Designing a helical minibinder against a Paenibacillus GIY-YIG nuclease family protein

The site on this Paenibacillus GIY-YIG nuclease family protein mixes exposed phenylalanines with serines, arginines and acidic residues. A binder has to cover the greasy side chains without stranding the polar ones, which give up water when buried. Nothing here has been assayed: structures and binding outcomes are all model predictions.

Target sequence: MEQERVIGVYEVTNTKNGRVFVGSSSNMNGAWSRARFELGFGVHPNKELQSDWKTYGADAFEFQVADQLKLKDKLRHDYKDVLDLTGEGEAARKMRDLRKDAIKLEEKWLELLREQGKNVYNK

Starting binder, 63 residues: SKEERFKKEVKILEKYKKRIKYDPEKKEFVKKILKLAKKMVKKKDFKKAVKVAEELIEVLKNE

Here is the predicted structure of the unmutated complex.
């Protein structure tokens, strides 16, 4: 059974202090697993989130998809439909463009949260 | 040896080559984590390097 690719913005919320990390992904299906991997091995790029992960423990944090791009065509989370549509170089370029769009959406979402006075991990 | 086990785990990652190649977010992630594991190997912390490689494989399997 095919699963649609979700591209967009996610939030990792520290439920103990309400602080939020905003991230983005061109493949949301694995975004939480990859974030947990980085946090678990102490290599997440956000130093304050990494520090709080160690202090409060993994169970204190929740993951939520906050926003997503509306895609012209449905895409698979495992990239197989991208391979079917384009050649190898074109597939990589399409995925890079989608990643750039997700980052732009993240920047807009982060600005919105800051305007609302939310406490965020992002600089 | 743990060093030999680490090399074996890296060979397993080649099975996921297509997912890495055509997904730049995964490619950047795997590249970053392999650099971390290689630093652990240089410090002779093979136990941790193996753990990193094994966990990376599990993440990729579930995507």
């Amino acid at each position: 059974m095919e699963q649609e690719r979700v591209i967009g913005v996610y939030e990792v919320t520290n439920t103990k202090n309400g602080r939020v990390f905003v991230g983005s992904s061109s493949n949301m299906n694995g975004a939480w697993s990859r974030a947990r991997f980085e946090l678990g091995f102490g290599v997440h790029p956000n130093k304050e989130l990494q520090s709080d992960w160690k202090t409060y423990g993994a169970d204190a944090f929740e993951f939520q998809v906050a926003d997503q791009l509306k895609l012209k065509d449905k895409l698979r989370h495992d990239y197989k439909d991208v391979l079917d549509l384009t050649g190898e170089g074109e597939a990589a370029r399409k995925m890079r463009d989608l990643r750039k769009d997700a980052i732009k959406l993240e920047e807009k979402w982060l600005e919105l949260l800051r305007e609302q006075g939310k406490n965020v991990y992002n600089k | 040896s743990k060093e030999e086990r680490f090399k074996k785990e890296v060979k397993i990652l080649e099975k996921y080559k297509k997912r890495i190649k055509y997904d730049p977010e995964k490619k950047e992630f795997v590249k970053k984590i392999l650099k971390l594991a290689k630093k652990m190997v240089k410090k002779k912390d093979f136990k941790k390097a193996v753990k990193v490689a094994e966990e990376l494989i599990e993440v990729l399997k579930n995507e």

The binder has three helices. Initially, helix 1 lies against target Tyr79, Leu83 and Glu88, helix 2 runs from target Ser25 to Val43, and helix 3 covers target Phe37 and Phe41. All mutations are in the binder and are made on the working design, the best so far.

Design 1. Were the binder to take on F29L/E63H, the predicted result would be a large loss of binding. In helix 2, Leu29 still meets target Arg34, Phe37 and Glu38, but has no ring. At the C-terminus, His63 rests on target Asn29, giving up the glutamate's salt bridge to target Arg34. Either change could be costly.

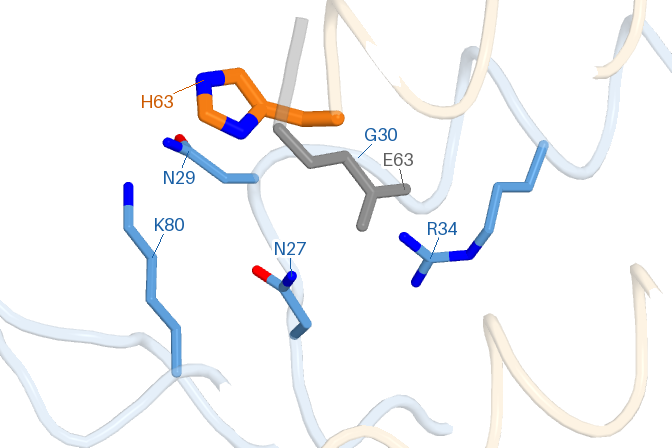
E63H, with the old side chain in gray, the new one in orange, and target residues including Asn29, Gly30 and Arg34 in blue. Only one of the repeated predictions is pictured each time, with dashes for its possible hydrogen bonds; the description keeps to bonds found in a majority of the models.

Design 2. Against the target, the K26Y/V52Y variant is predicted to perform worse than the working design. Lys26 in helix 2 only grazes the target, whereas Tyr26 hydrogen-bonds to target Arg34 and lies against target Tyr79. In helix 3, Tyr52 adds target Phe37 to the valine's contact with target Phe41. These gains leave the decline unexplained, although binder Asp23 does switch hydrogen-bond partners.

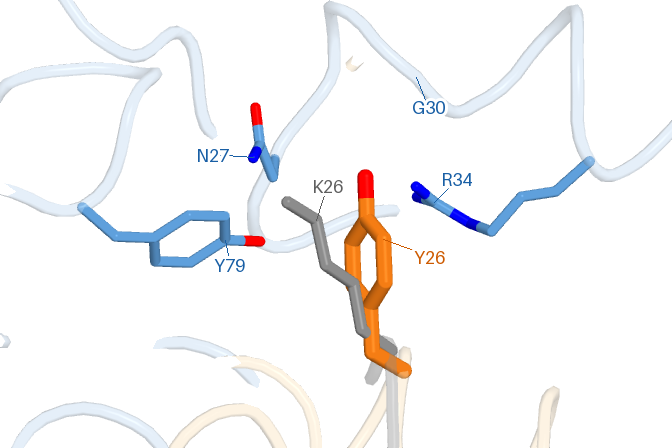
K26Y with target Asn27, Gly30, Arg34 and Tyr79.

Design 3. Under P24L/I33L, the modelled interface becomes much weaker. Pro24, at the start of helix 2, sits against target Met95, which leucine hardly reaches. Leu33 keeps the isoleucine's contact with target Phe37. Proline's rigidity may help position the helix, and the loss of binder Asp23's salt bridge to target Arg5 would fit a shift there.

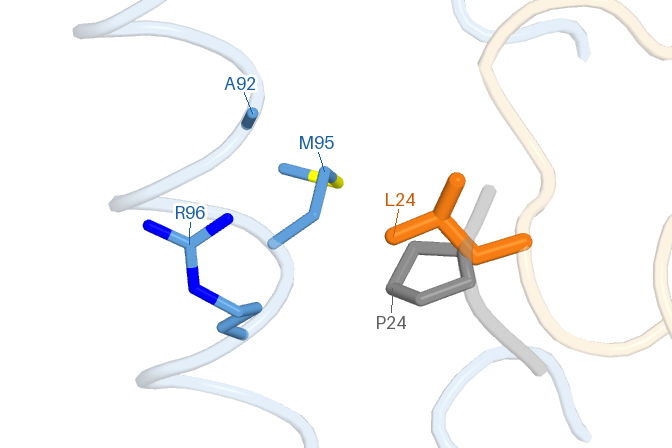
P24L with target Ala92, Met95 and Arg96.

Design 4. With E25R/L56V, the expected result is a large loss of binding, and no reliable bound arrangement emerges. Glu25 in helix 2 normally hydrogen-bonds to target Ser25 and Ser26 and pairs with target Arg34, so arginine would bring like charges together. Valine also shortens a helix 3 side chain that covers target Phe37.

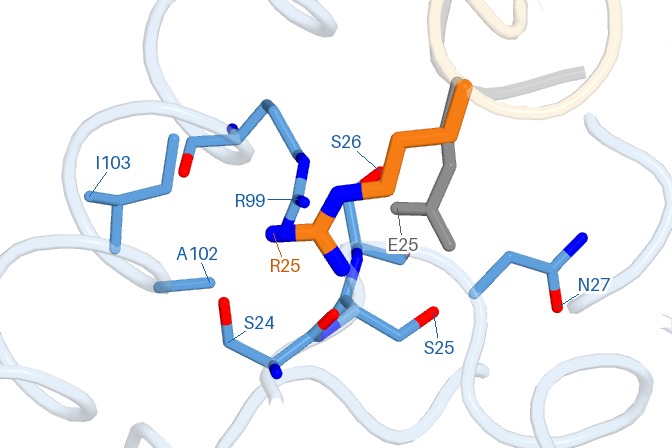
E25R laid onto the earlier design's pose, with target Ser25, Ser26 and Arg99.

Design 5. The K21R/L36F variant is predicted to bind better than the working design. In helix 1, Arg21 keeps the lysine's salt bridge to target Glu88, and in helix 2, Phe36 keeps the leucine's contact with target Val43. With the partners unchanged, any explanation is tentative: arginine offers more hydrogen-bond donors, and phenylalanine a broader nonpolar face. Both mutations are carried forward.

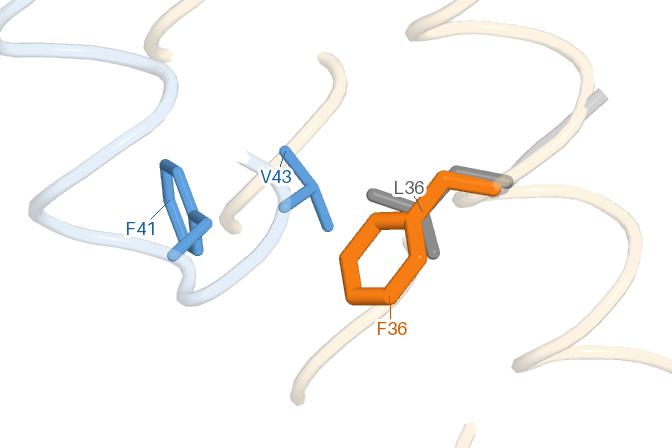
L36F with target Phe41 and Val43.

Design 6. Under V52F/E55D, the predicted interface weakens sharply. Both helix 3 positions keep their partners, Phe52 against target Phe41 and Asp55 against target Phe37 and Phe41. The larger residue at 52 may crowd the patch, or the shorter acid may hold its charge too near the rings.

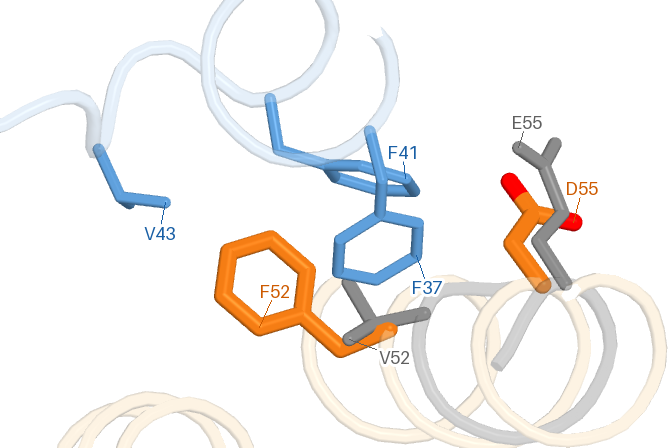
V52F/E55D with target Phe37, Phe41 and Val43.

Design 7. Were the binder to adopt R21M/E25K, computed binding would fall steeply, and the model cannot place the variant with confidence. Methionine cannot replace Arg21's salt bridge to target Glu88. In the working design Glu25 pairs with target Arg34 and Arg99, both of which would be expected to repel lysine.

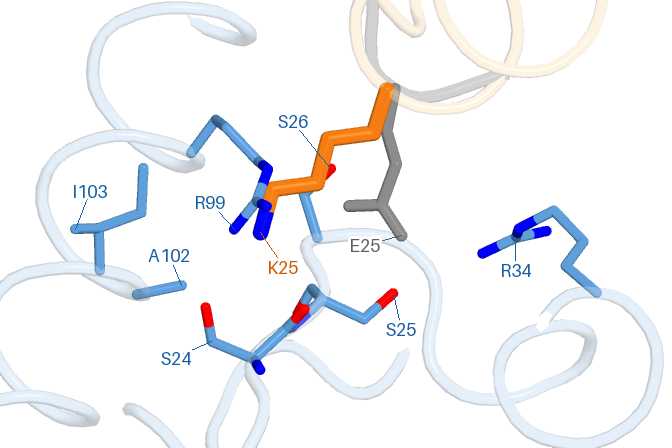
E25K laid onto the earlier design's pose, with target Ser25, Ser26, Arg34 and Arg99.

Design 8. The Y22A/L56Y variant performs worse than the working design in the prediction. Ala22 in helix 1 trades the tyrosine's contacts with target Leu83 and Glu88 for target Tyr79 and Val82, while Tyr56 stays on target Phe37. Binder Arg21 and Glu63 both lose their salt bridges, suggesting a wider shift that either mutation could cause.

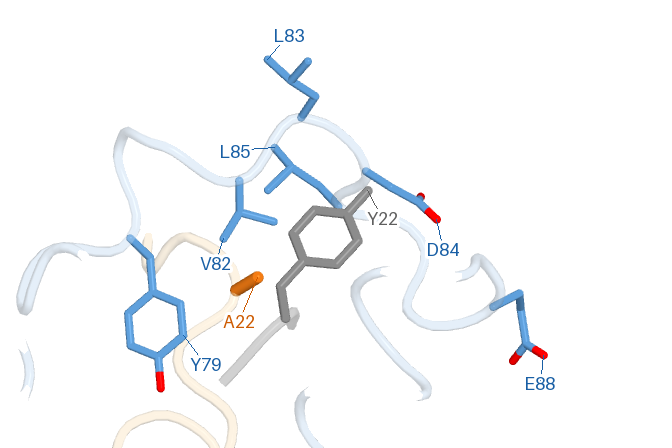
Y22A with target Tyr79, Val82, Leu83 and Glu88.

Design 9. Under Y22F/F29L, the modelled interface becomes weaker. Phe22 still lies against target Leu83 and Glu88 but lacks the hydroxyl that bonds to the latter. Leu29 again keeps its partners, while binder Pro24 leaves target Met95. Sharing F29L with design 1 hints that the ring at 29 matters, without proving it.

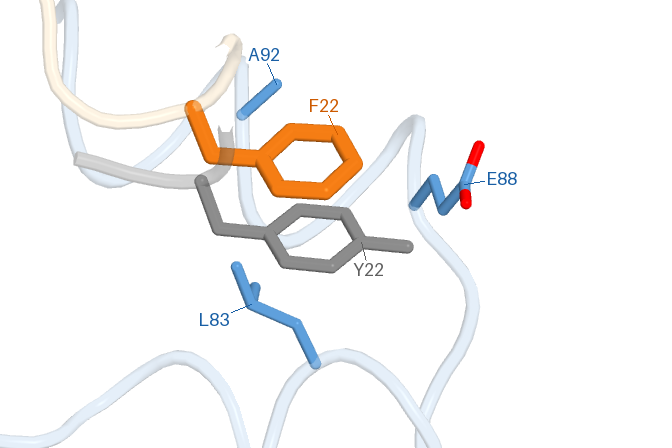
Y22F with target Leu83, Glu88 and Ala92.

Design 10. With F29S/F36V, the predicted result is a large loss of binding, with no dependable placement on the target. Helix 2 loses one ring that spans target Arg34, Phe37 and Glu38 and another that covers target Val43. Serine and valine probably leave too little nonpolar surface to seat it.

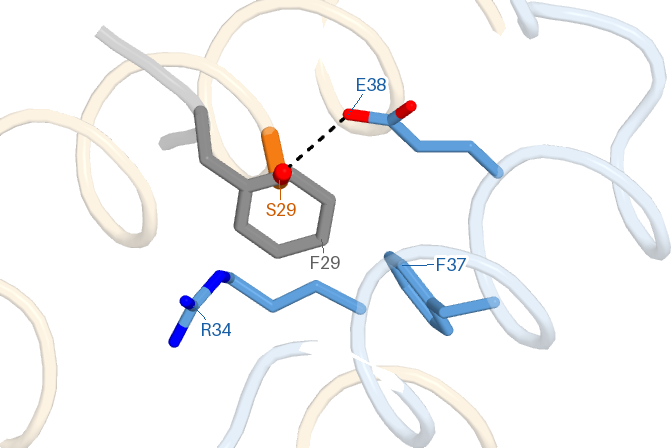
F29S with target Arg34, Phe37 and Glu38.

Design 11. The Y22K/D23E variant is predicted to perform on par with the working design, which stays in place. Lys22 leaves target Leu83 and Glu88 for target Tyr79, and Glu23, in the adjoining loop, preserves the aspartate's salt bridge to target Arg5. The tyrosine's hydrogen bond thus looks dispensable, unless the longer acid compensates.

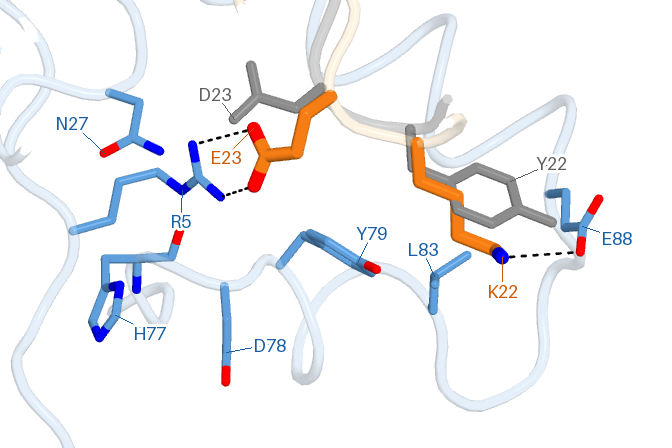
Y22K/D23E with target Arg5, Tyr79, Leu83 and Glu88.

Design 12. Under K48R/K51Y, the computed interface becomes far weaker. In helix 3, Arg48 only brushes target Phe41, as the lysine does, and Tyr51 takes over Lys51's contact with that ring. Such similar contacts do not explain so large a drop. Binder Tyr22 loses its hydrogen bond, but design 11 tolerates that.

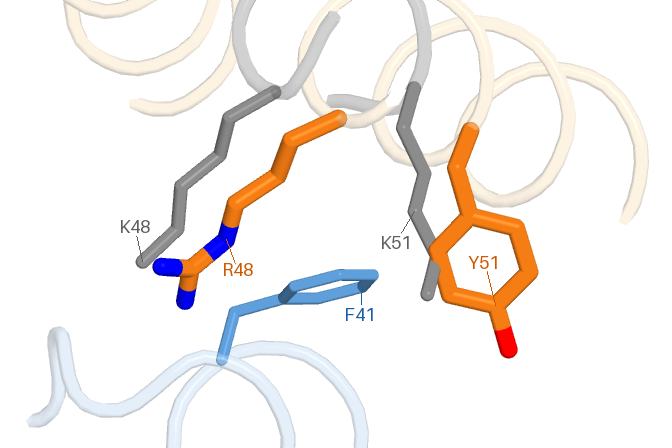
K48R/K51Y with target Phe41.

Design 13. Were the binder to take on E25R/F36Y, predicted binding would drop sharply, leaving no trustworthy model of the complex. Tyrosine adds a hydroxyl to the ring facing nonpolar target Val43. Charge reversal near target Arg34 and Arg99 is the likelier cause, since designs 4 and 7 behave the same way with different accompanying mutations.

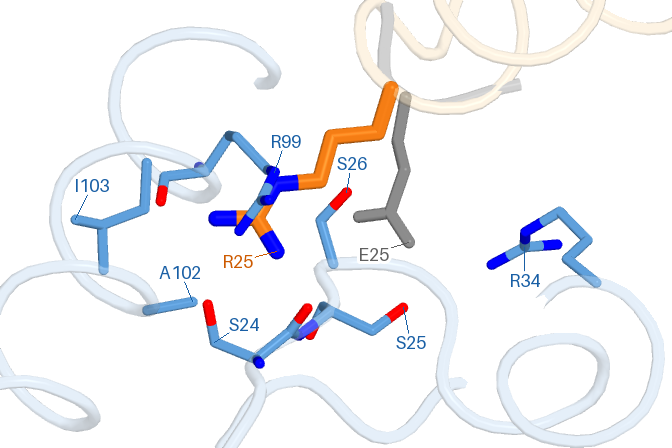
E25R laid onto the earlier design's pose, with target Ser25, Ser26, Arg34 and Arg99.

Design 14. The F36L/K51L variant is expected to bind less well than the working design. Leu36 still touches target Val43 and Leu51 still touches target Phe41, while binder Tyr22 pulls away from target Leu83 and Glu88. Undoing half of design 5 this way is consistent with a benefit from Phe36, though K51L clouds the comparison.

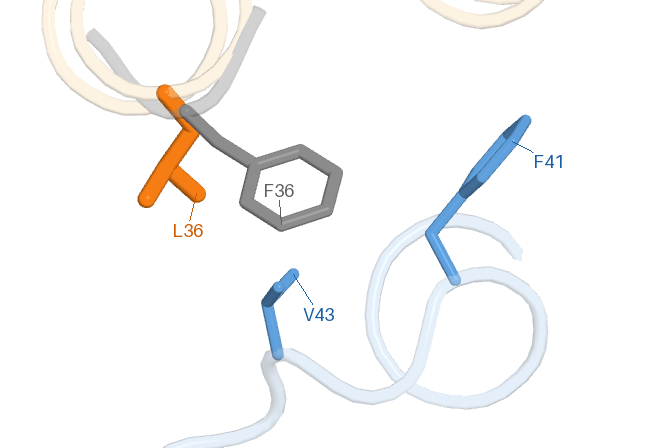
F36L with target Phe41 and Val43.

Design 15. Under P24V/V52N, the predicted interface becomes much weaker. Val24 loses the proline's contact with target Met95 and only skims target Arg96. Asn52 sets a polar amide against target Phe41 in place of a nonpolar valine. Both residues also suit a helix poorly, so either could contribute.

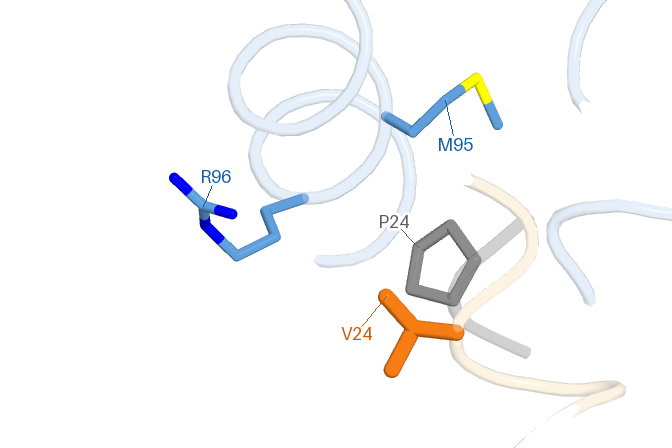
P24V with target Met95 and Arg96.

Design 16. With R21Y/E25Y, the modelled result is a large loss of binding. Tyr21 only grazes the surface around target Glu88, forfeiting the salt bridge. Tyr25 lies against target Arg99 but makes none of the glutamate's hydrogen bonds or salt bridges. Ring contact appears to be poor compensation at these charged sites.

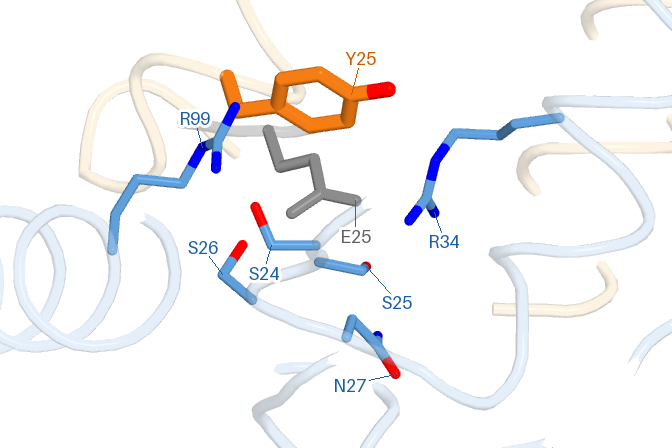
E25Y with target Ser25, Ser26, Arg34 and Arg99.

Design 17. Against the target, the Y22N/K26L variant is predicted to outperform the working design. Asn22 exchanges the tyrosine's contacts with target Leu83 and Glu88 for one with target Ala91. Leu26, like the lysine, scarcely reaches target Arg34, but removing a positive charge there may ease repulsion. Binder Glu63 also gains a hydrogen bond to target Asn27. The credit cannot be divided, and both mutations are carried forward.

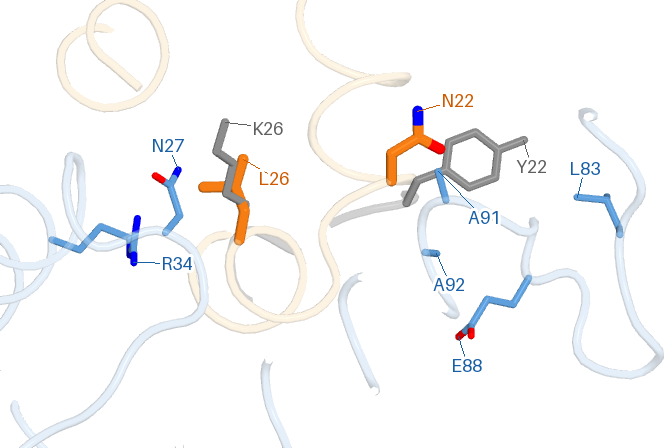
Y22N/K26L with target Asn27, Arg34, Leu83, Glu88 and Ala91.

Design 18. Under L13A/I20V, the computed interface becomes weaker. Neither helix 1 position has a lasting contact with the target, before or after, so direct contacts do not explain this. Trimming two nonpolar side chains may loosen the binder's own packing.

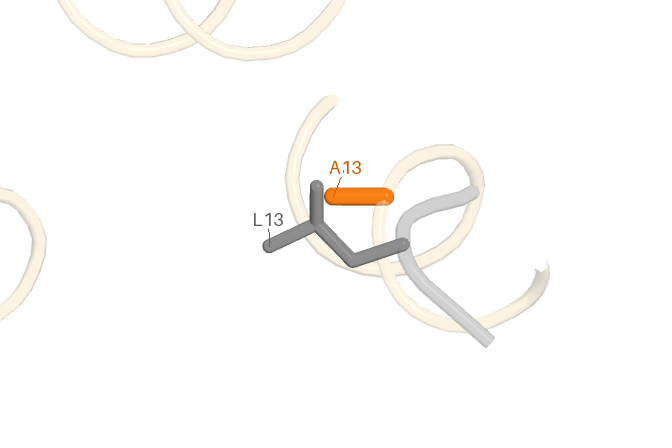
L13A, with no target residue close enough to be drawn.

Design 19. Were the binder to adopt E25T/K32V, the predicted result would be a loss of binding. Thr25 keeps hydrogen bonds to target Ser25 and Ser26 but cannot form salt bridges with target Arg34 and Arg99. In helix 2, Val32 touches target Val43 but loses the lysine's hydrogen bond to that residue's backbone and its salt bridge to target Glu38. The missing charge pairs plausibly outweigh the added packing.

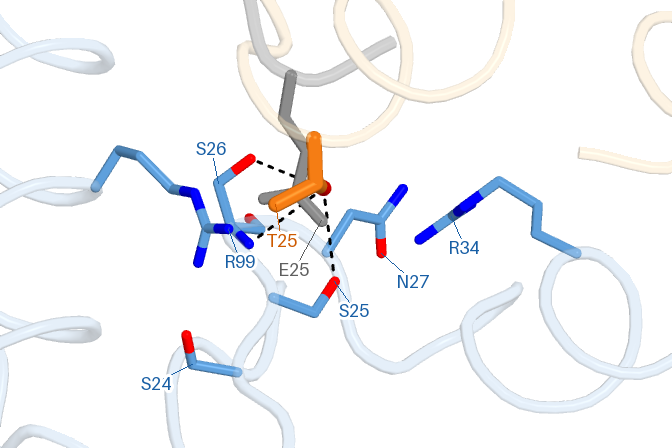
E25T with target Ser25, Ser26, Arg34 and Arg99.

The best overall is design 17, which carries K21R/Y22N/K26L/L36F. It is predicted to bind better than the starting binder, and its interface is modelled with confidence.

Final binder: SKEERFKKEVKILEKYKKRIRNDPELKEFVKKILKFAKKMVKKKDFKKAVKVAEELIEVLKNE

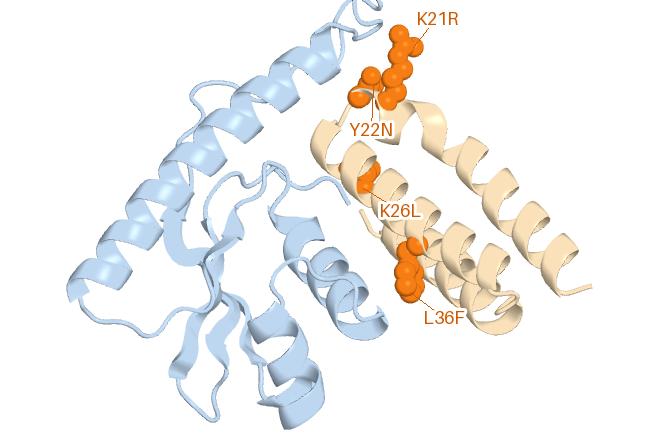
The final complex, with the target in pale blue, the binder in pale orange and the mutated side chains as orange spheres.

Because every design changes two positions, preferences for individual residues remain inferences. The predictions most consistently favor an acid at binder position 25, where glutamate bonds to target Ser25 and Ser26 and pairs with target Arg34 and Arg99. They also favor keeping binder Lys32 opposite target Glu38 and binder Glu63 beside target Arg34. Binder Arg21 supplies another charge pair, with target Asp81 in the final model and target Glu88 in earlier ones.

For the nonpolar patch of target Phe37, Phe41 and Val43, the predictions favor phenylalanines at binder positions 29 and 36, supported by binder Ile33, Val52, Leu56 and Val59 and the long side chains of binder Lys51 and Glu55. Proline is preferred at the start of helix 2. Binder position 22 is more permissive, with asparagine there favored in combination with leucine at 26.

The predictions argue against a positive charge at binder position 25, smaller side chains at 29 and 36, added aromatic bulk on helix 3, and trimming the nonpolar residues at 13 and 20, even though those lie away from the target.